Nanobody design against a Streptomycetaceae DUF3291 domain-containing protein

The target, a DUF3291 domain-containing protein from Streptomycetaceae: MPTLPWRAAAAAPAPDGSEAVVFASRLELGSAHHVPVFLWAALSIRRQVLAADGALGVSLVAEPFARTFWTLSAWRDHATLDAFVGQRPHVDTMRRFRGRLDSPVFISWTTPAADLPVDWAEARRRIAEAEDPTGG

The starting nanobody, numbered sequentially along its chain: EVQLVESGGGLVQAGGSLRLSCVASGITFDTNSLAWYRQPPGNERDWVATILFEVPFYADSVKGRFTVSRDNAKNTLYLQMNSLEPEDTATYYCWDTTRSIWGQGTLVTVSS

A model of the two together, with the target as the first chain:
């Protein structure tokens, strides 16, 4: 069950068969004592997504006992995703936690905007494929 | 026709340094995520380092010794490897997770 299910951002989706860029990640903390502060940071980043130019939606899964956080967001294009990745608080959170994350995975792909929200089973499968390149 | 080409591998004595490069052709690197993996002889590929935008992440086995960086103007991903150990012997691969493409690999051999 996602901790925070898909929430459409304020920007209206483009209806004319447009494509969306999906951004997904799996972030595992090396230590349990970082979990509460990282959860707070993840909620701040979720607010950033909902207010960001070009954002279409966001979902978050927190698994505190596994020290693992999964993120899923959708964007109008690569340019709006790239701007978000480099802006506060997302970039500052990544810098703050860079020594505390184990094998982080960040992926993106395109999908028709009409197919949003992306199924979490699909997102998890794509992340697993990115971690195991022998599948290719 | 997109390709990633790794270079800079070779034979080096323990304690030495190498700098690997990965040059993209047919595409422009975006700012999402790029990574280095390595495959030791007879073993599975292991994650080495990832860079998201300008933020690097490292496997525990290489922290403090390896530095990942990118130069988007040159479409190039780098891995600076210092204080090399024989256990670092592997074929090193560049990975663009957005396009699910791998480079051909560059062999690094670290001798005692």
């Amino acid at each position: 069950m996602p901790t925070l299910p898909w929430r459409a951002a304020a920007a209206a989706p483009a209806p004319d068969g447009s494509e969306a860029v999906v951004f997904a990640s799996r972030l595992e903390l090396g230590s349990a004592h970082h979990v509460p502060v990282f959860l707070w940071a993840a909620l701040s980043i979720r607010r950033q997504v909902l207010a960001a130019d070009g954002a279409l939606g966001v979902s978050l899964v927190a698994e505190p006992f596994a020290r693992t956080f999964w993120t899923l967001s959708a964007w109008r294009d690569h340019a709006t995703l790239d701007a978000f990745v480099g802006q506060r608080p997302h970039v500052d959170t990544m810098r703050r936690f860079r020594g505390r994350l184990d094998s982080p995975v960040f992926i993106s792909w395109t999908t028709p905007a009409a197919d949003l929200p992306v199924d979490w089973a699909e997102a998890r499968r794509r992340i697993a494929e990115a971690e195991d390149p022998t599948g290719g | 026709e997109v390709q990633l080409v790794e270079s800079g591998g070779g034979l080096v004595q323990a304690g030495g340094s190498l700098r690997l490069s990965c040059v993209a052709s047919g595409i422009t690197f975006d700012t999402n995520s790029l990574a280095w993996y390595r495959q030791p002889p007879g073993n599975e590929r292991d994650w080495v380092a990832t860079i998201l935008f300008e933020v690097p992440f490292y496997a525990d086995s290489v922290k403090g010794r390896f530095t990942v960086s990118r130069d988007n103007a040159k479409n190039t991903l780098y891995l600076q490897m210092n204080s090399l150990e024989p256990e670092d012997t592997a074929t090193y691969y560049c990975w663009d997770t957005t396009r699910s493409i791998w480079g051909q690999g560059t062999l690094v051999t670290v001798s005692s």

All structures and binding effects described here were predicted by computation, not measured in a laboratory.

The first variant made the substitution T31->G in the binder's CDR1, where the threonine hydrogen-bonded to and packed against target D82. It was likely on par with the starting design. Glycine only grazed D82, which suggests that the threonine's hydrogen bond had contributed little. The starting design remained the running best.

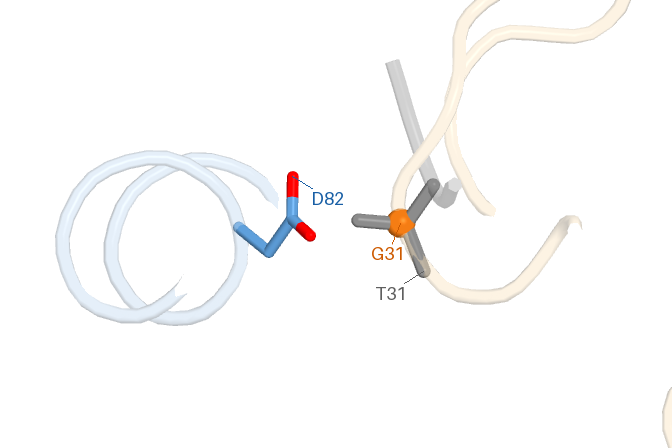
T31->G beside target D82, with the old side chain in gray, the new one in orange and target residues in blue. Here and below, any dashes link polar atoms that lie close in one sampled model; the discussion ignores those that don't recur across predictions.

Next door, N32->S shortened a binder side chain that only brushed target L81, D82 and V85. Computed binding was essentially unaltered. The serine made a hydrogen bond to D82, while binder F53 lost its packing on target V91, so a small gain and a small loss may have cancelled. The substitution was not kept.

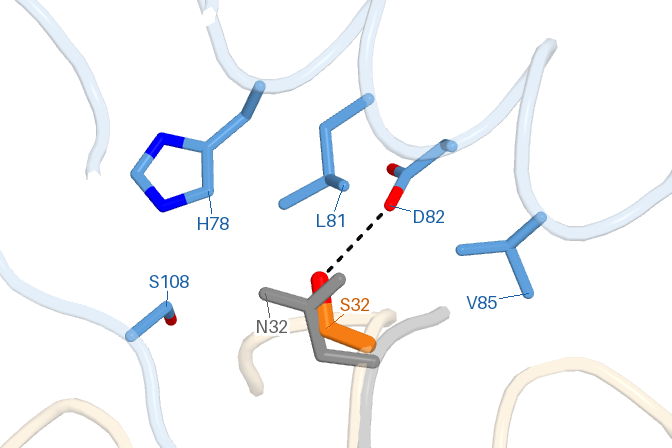
N32->S with target H78, L81, D82, V85 and S108.

One variant combined D30->V and S33->T in CDR1 with P56->E and F57->E in CDR2. Binder D30 and P56 had made glancing contact with target D82 and R98 respectively, S33 lay against target F106, and F57 covered target M94, R98, L101, P104 and F106. The set appeared severely detrimental to predicted binding and was dropped. No reliable bound arrangement emerged. Putting a charge in place of a ring on a largely nonpolar patch was a plausible cause, though no substitution was isolated.

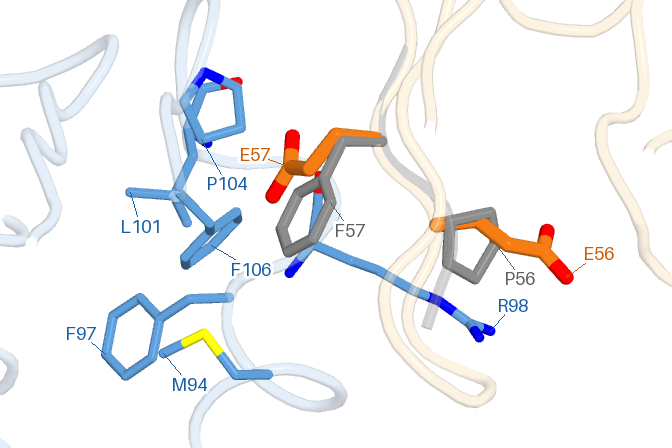
F57->E and P56->E laid onto the earlier design's pose, with target M94, F97, R98, L101, P104 and F106.

E54->Q removed the charge from a CDR2 residue that formed a salt bridge with target R95. Versus the running best, this variant was probably an equally good binder. Glutamine held no lasting contact with the target. Binder R45 and V55 also lost their packing on target P133 and R98 respectively, while binder D60 was no longer near the like-charged target D102. The salt bridge seemed dispensable, or its loss was offset by that relief. E54 stayed.

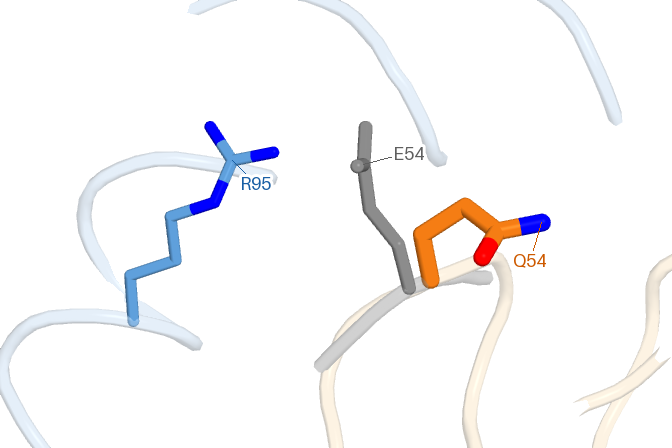
E54->Q beside target R95.

S33->F put an aromatic ring in place of the small CDR1 serine resting on target F106. The prediction was a far worse binder, and the variant was discarded. The nanobody could not be placed on the target with confidence. Although two phenylalanines can pack well together, there was probably no room here for another ring.

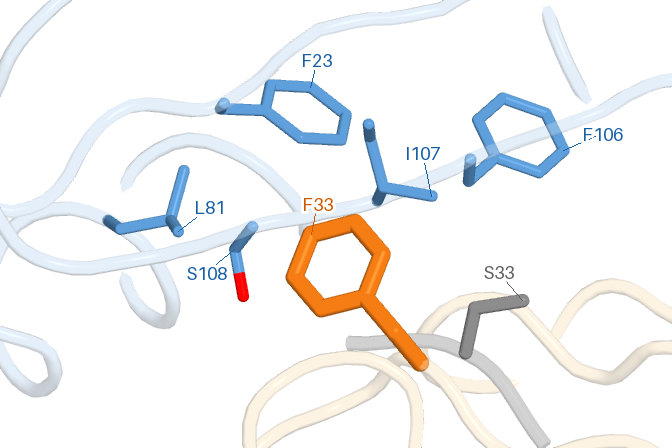
S33->F with target F23, L81, F106, I107 and S108.

S33->L exchanged the same binder serine, against target F106, for an aliphatic side chain. This was likely a much poorer binder than the running best. Again there was no dependable model of the complex. With leucine and phenylalanine each failing alone, size looked like the limit at this position, and serine was retained.

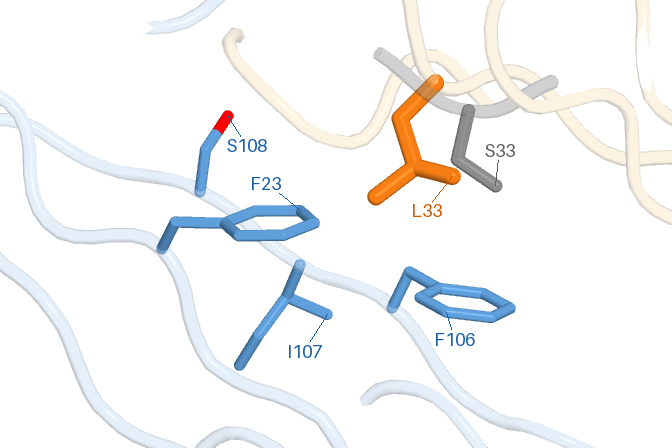
S33->L with target F23, F106, I107 and S108.

In CDR3, T97->Q lengthened a residue that hydrogen-bonded to the backbone of target F106, in a strand. Tighter binding was computed, and the variant became the running best. Glutamine kept that bond, added one to the backbone of target P104 and packed on target V105. Binder W47 gained contact with target D102, and binder W95 with target V105 and E131, although binder F57 came off F106. An amide can both donate and accept hydrogen bonds, which probably suited the exposed backbone along this strand.

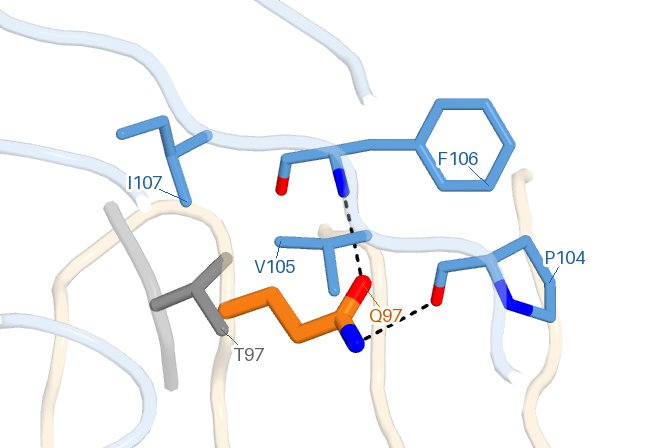
T97->Q with target P104, V105, F106 and I107.

Another variant brought together S33->F, L52->F, F53->N and Q97->L. Binder S33 touched target F106, L52 packed on target V85, M94 and F106, F53 lay on target G86 and V91, and Q97 bonded to the strand backbone. In the prediction, the combination appeared highly detrimental to binding and was rejected. It gave no credible docked structure. S33->F had done as much alone, so little could be learned about the others, although leucine could not have made the side-chain hydrogen bonds of Q97.

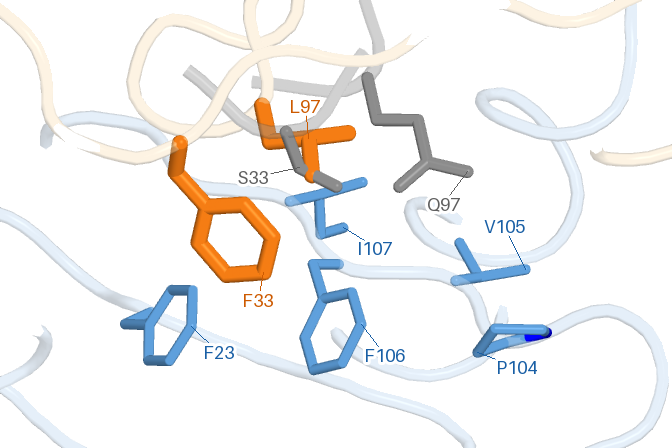
Q97->L and S33->F with target F23, P104, V105, F106 and I107.

L52->H on its own replaced the CDR2 leucine that sat against target V85, M94 and F106. Versus the running best, it was probably the stronger binder, and it was carried forward. Histidine kept M94 and F106, left V85 and reached target F23. Its compact, flat ring may have fitted against the target's phenylalanines better than a branched aliphatic chain did.

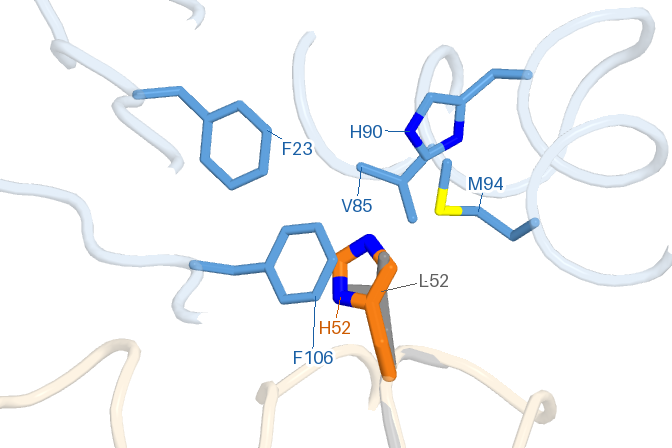
L52->H with target F23, V85, H90, M94 and F106.

S33->A, F53->Y, F57->Y and S100->K were then made together, across all three CDRs. Beforehand, binder S33 touched target F106, F53 packed on target V85, G86 and V91, F57 packed on target M94, R98, L101 and P104, and S100 scarcely reached target A130. The prediction was a better binder, and all four substitutions entered the running best.

Binder A33 stayed against F106. Y53 kept V85 and G86 and traded V91 for packing and a hydrogen bond with target D82. Y57 held the old patch and regained F106, while K100 packed on target E129 and A130 and formed a salt bridge with E129. Elsewhere, binder V55 and P56 picked up target R98, and binder K63 met target G99. Binder T31 lost its packing on D82, binder Y37 lost a hydrogen bond to target E131, and binder D30 was no longer close to the like charge of D82. Adding polar contacts while preserving the rings plausibly helped, but no single substitution could be credited.

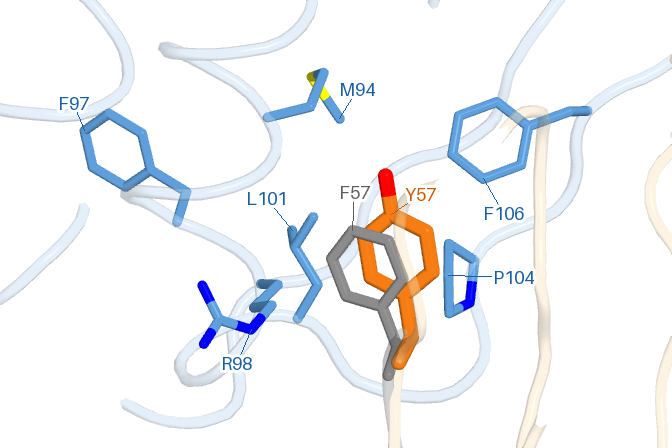
F57->Y with target M94, F97, R98, L101, P104 and F106.

A33->I was paired with T50->V, changing the CDR1 alanine against target F106 and a CDR2 threonine in slight contact with target P104. The result was likely a far poorer binder than the running best, which stood. No trustworthy binding mode was found. Crowding by isoleucine would fit the earlier results at binder position 33, but a contribution from the valine could not be excluded.

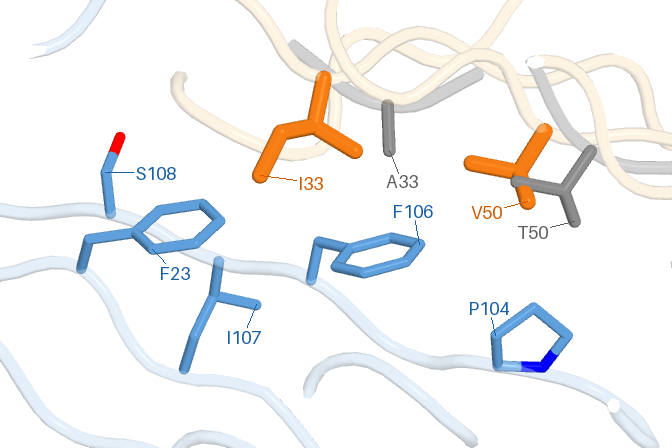
A33->I and T50->V with target F23, P104, F106, I107 and S108.

V55->E introduced a charge into CDR2 where valine packed on the target's helical M94, R95 and R98. Computed binding was about the same. The glutamate formed salt bridges with both arginines, but it kept its packing only on R95, and binder E54 lost its own salt bridge to that residue. The new ion pairs seemed merely to replace existing interactions, and V55 was left in place.

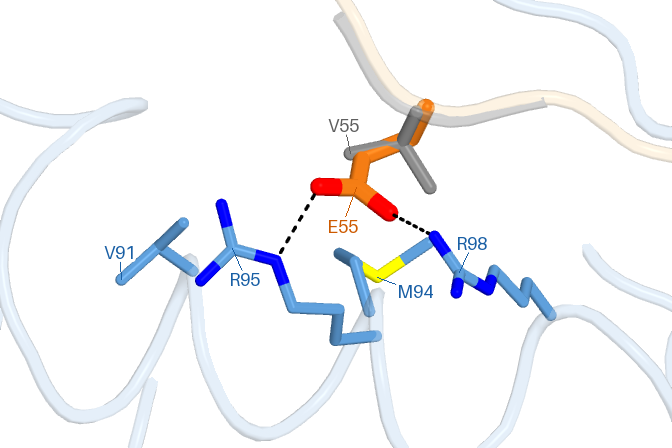
V55->E with target V91, M94, R95 and R98.

A further variant carried T31->P, P56->E, Y57->A and Y58->H. Binder T31 and Y58 only skimmed target D82 and L101 respectively, P56 packed on target R98, and Y57 spanned target M94, R98, L101, P104 and F106. These changes appeared strongly detrimental to predicted binding and were not adopted. Binder P31 packed on D82, E56 stayed on R98 and H58 made no stable contact, while A57 reached only L101 and P104. Among other shifts, binder V55 left target R95 and R98 for F106, and binder K100 lost target A130. Removal of the ring at 57 was the most likely cause, though it was not tested separately.

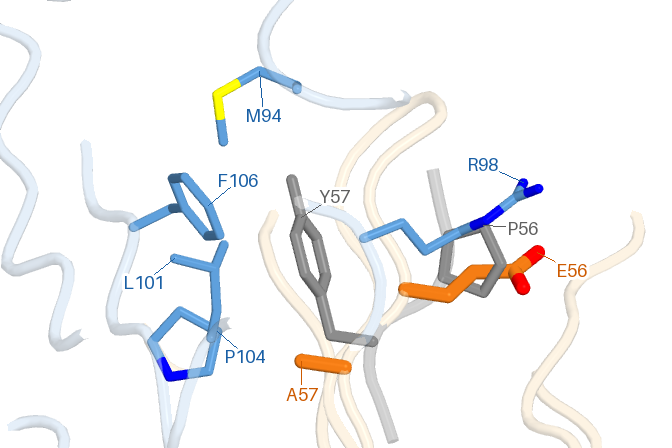
Y57->A and P56->E with target M94, R98, L101, P104 and F106.

N32->Y and K100->R changed a CDR1 residue that now barely met target S108 and the CDR3 lysine that packed on target E129 and A130 and paired with the charge of E129. Versus the running best, this variant was probably the weaker binder, and it was set aside. Arginine reproduced the lysine's interactions, and tyrosine found no consistent partner on the target. The contacts did not explain the decline.

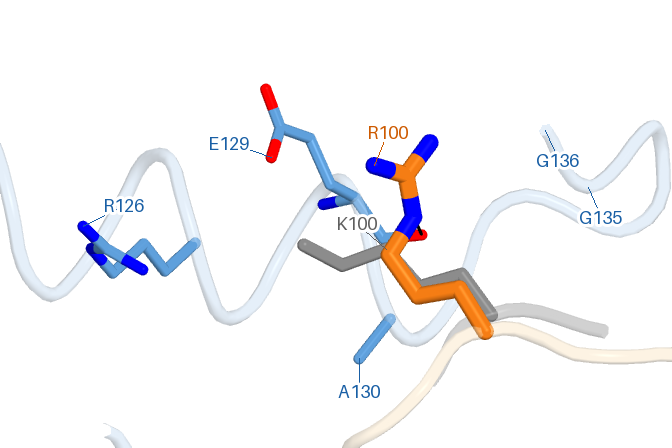
K100->R with target R126, E129, A130, G135 and G136.

Y57->D alone replaced the CDR2 ring covering target M94, R98, L101, P104 and F106. The prediction was a much worse binder, so Y57 remained. The complex could no longer be modelled with confidence. Despite the positive charge of R98 nearby, a short carboxylate probably could not stand in for broad nonpolar packing. This agreed with the combined variants that had placed glutamate or alanine here.

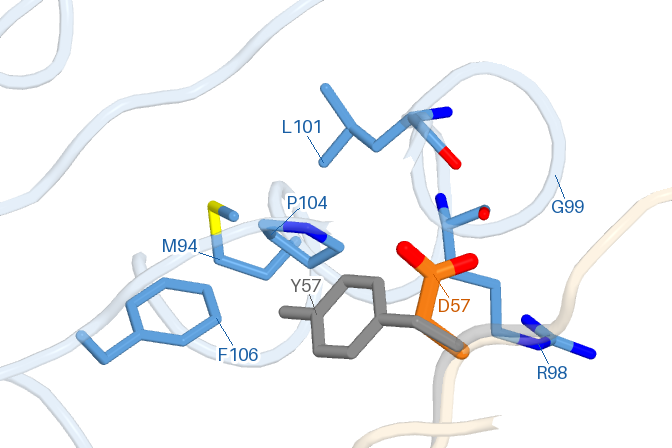
Y57->D laid onto the earlier design's pose, with target M94, R98, G99, L101, P104 and F106.

N32->D was combined with T98->N. Binder N32 lightly touched target S108, and T98, in CDR3, hydrogen-bonded to the backbone of that same serine. The variant was likely a better binder than the running best and replaced it. Binder D32 had no persistent target contact. Binder N98 kept the backbone bond, added a bond to the S108 side chain and packed on target I107. These contacts made the asparagine the more plausible contributor, but the substitutions were never separated.

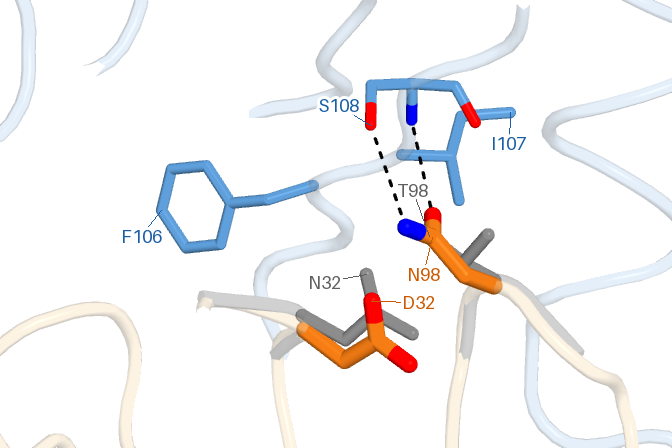
T98->N and N32->D with target F106, I107 and S108.

That variant was the best design overall, carrying N32->D, S33->A, L52->H, F53->Y, F57->Y, T97->Q, T98->N and S100->K. It was predicted to bind far better than the starting nanobody, with a confidently modelled interface.

Its sequence: EVQLVESGGGLVQAGGSLRLSCVASGITFDTDALAWYRQPPGNERDWVATIHYEVPYYADSVKGRFTVSRDNAKNTLYLQMNSLEPEDTATYYCWDQNRKIWGQGTLVTVSS

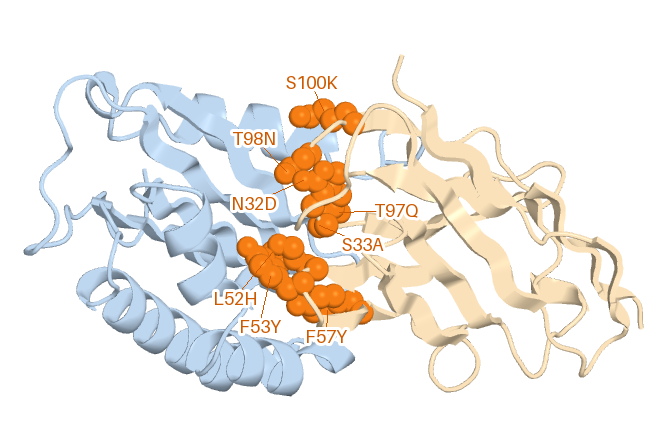
The whole final complex, with the target in pale blue, the binder in pale orange and side chains that differ from the start as orange spheres.

For this target, the predictions favored close packing around its F106, flanked by hydrogen bonds to the same strand. The binder needed a small residue at position 33, serine or alanine, and an aromatic ring at 57, phenylalanine or tyrosine, over target R98, L101, P104 and F106. Histidine was preferred to leucine at 52, against target F23 and F106. Along the strand, the favored side chains were amides: binder Q97 for the backbone of target P104 and F106 and, less certainly, binder N98 for target S108. Binder Y53 at target D82 and binder K100 at target E129 and A130 belonged to an improved combination, although the lysine's salt bridge was absent from the final model. Binder W47, W95 and W102 provided surrounding contacts but were never varied.

The predictions argued most strongly against enlarging binder position 33 beyond serine or putting a small or acidic residue at 57. Removing or adding a negative charge opposite target R95 and R98 made little computed difference, as did the single substitutions tried at binder positions 31 and 32.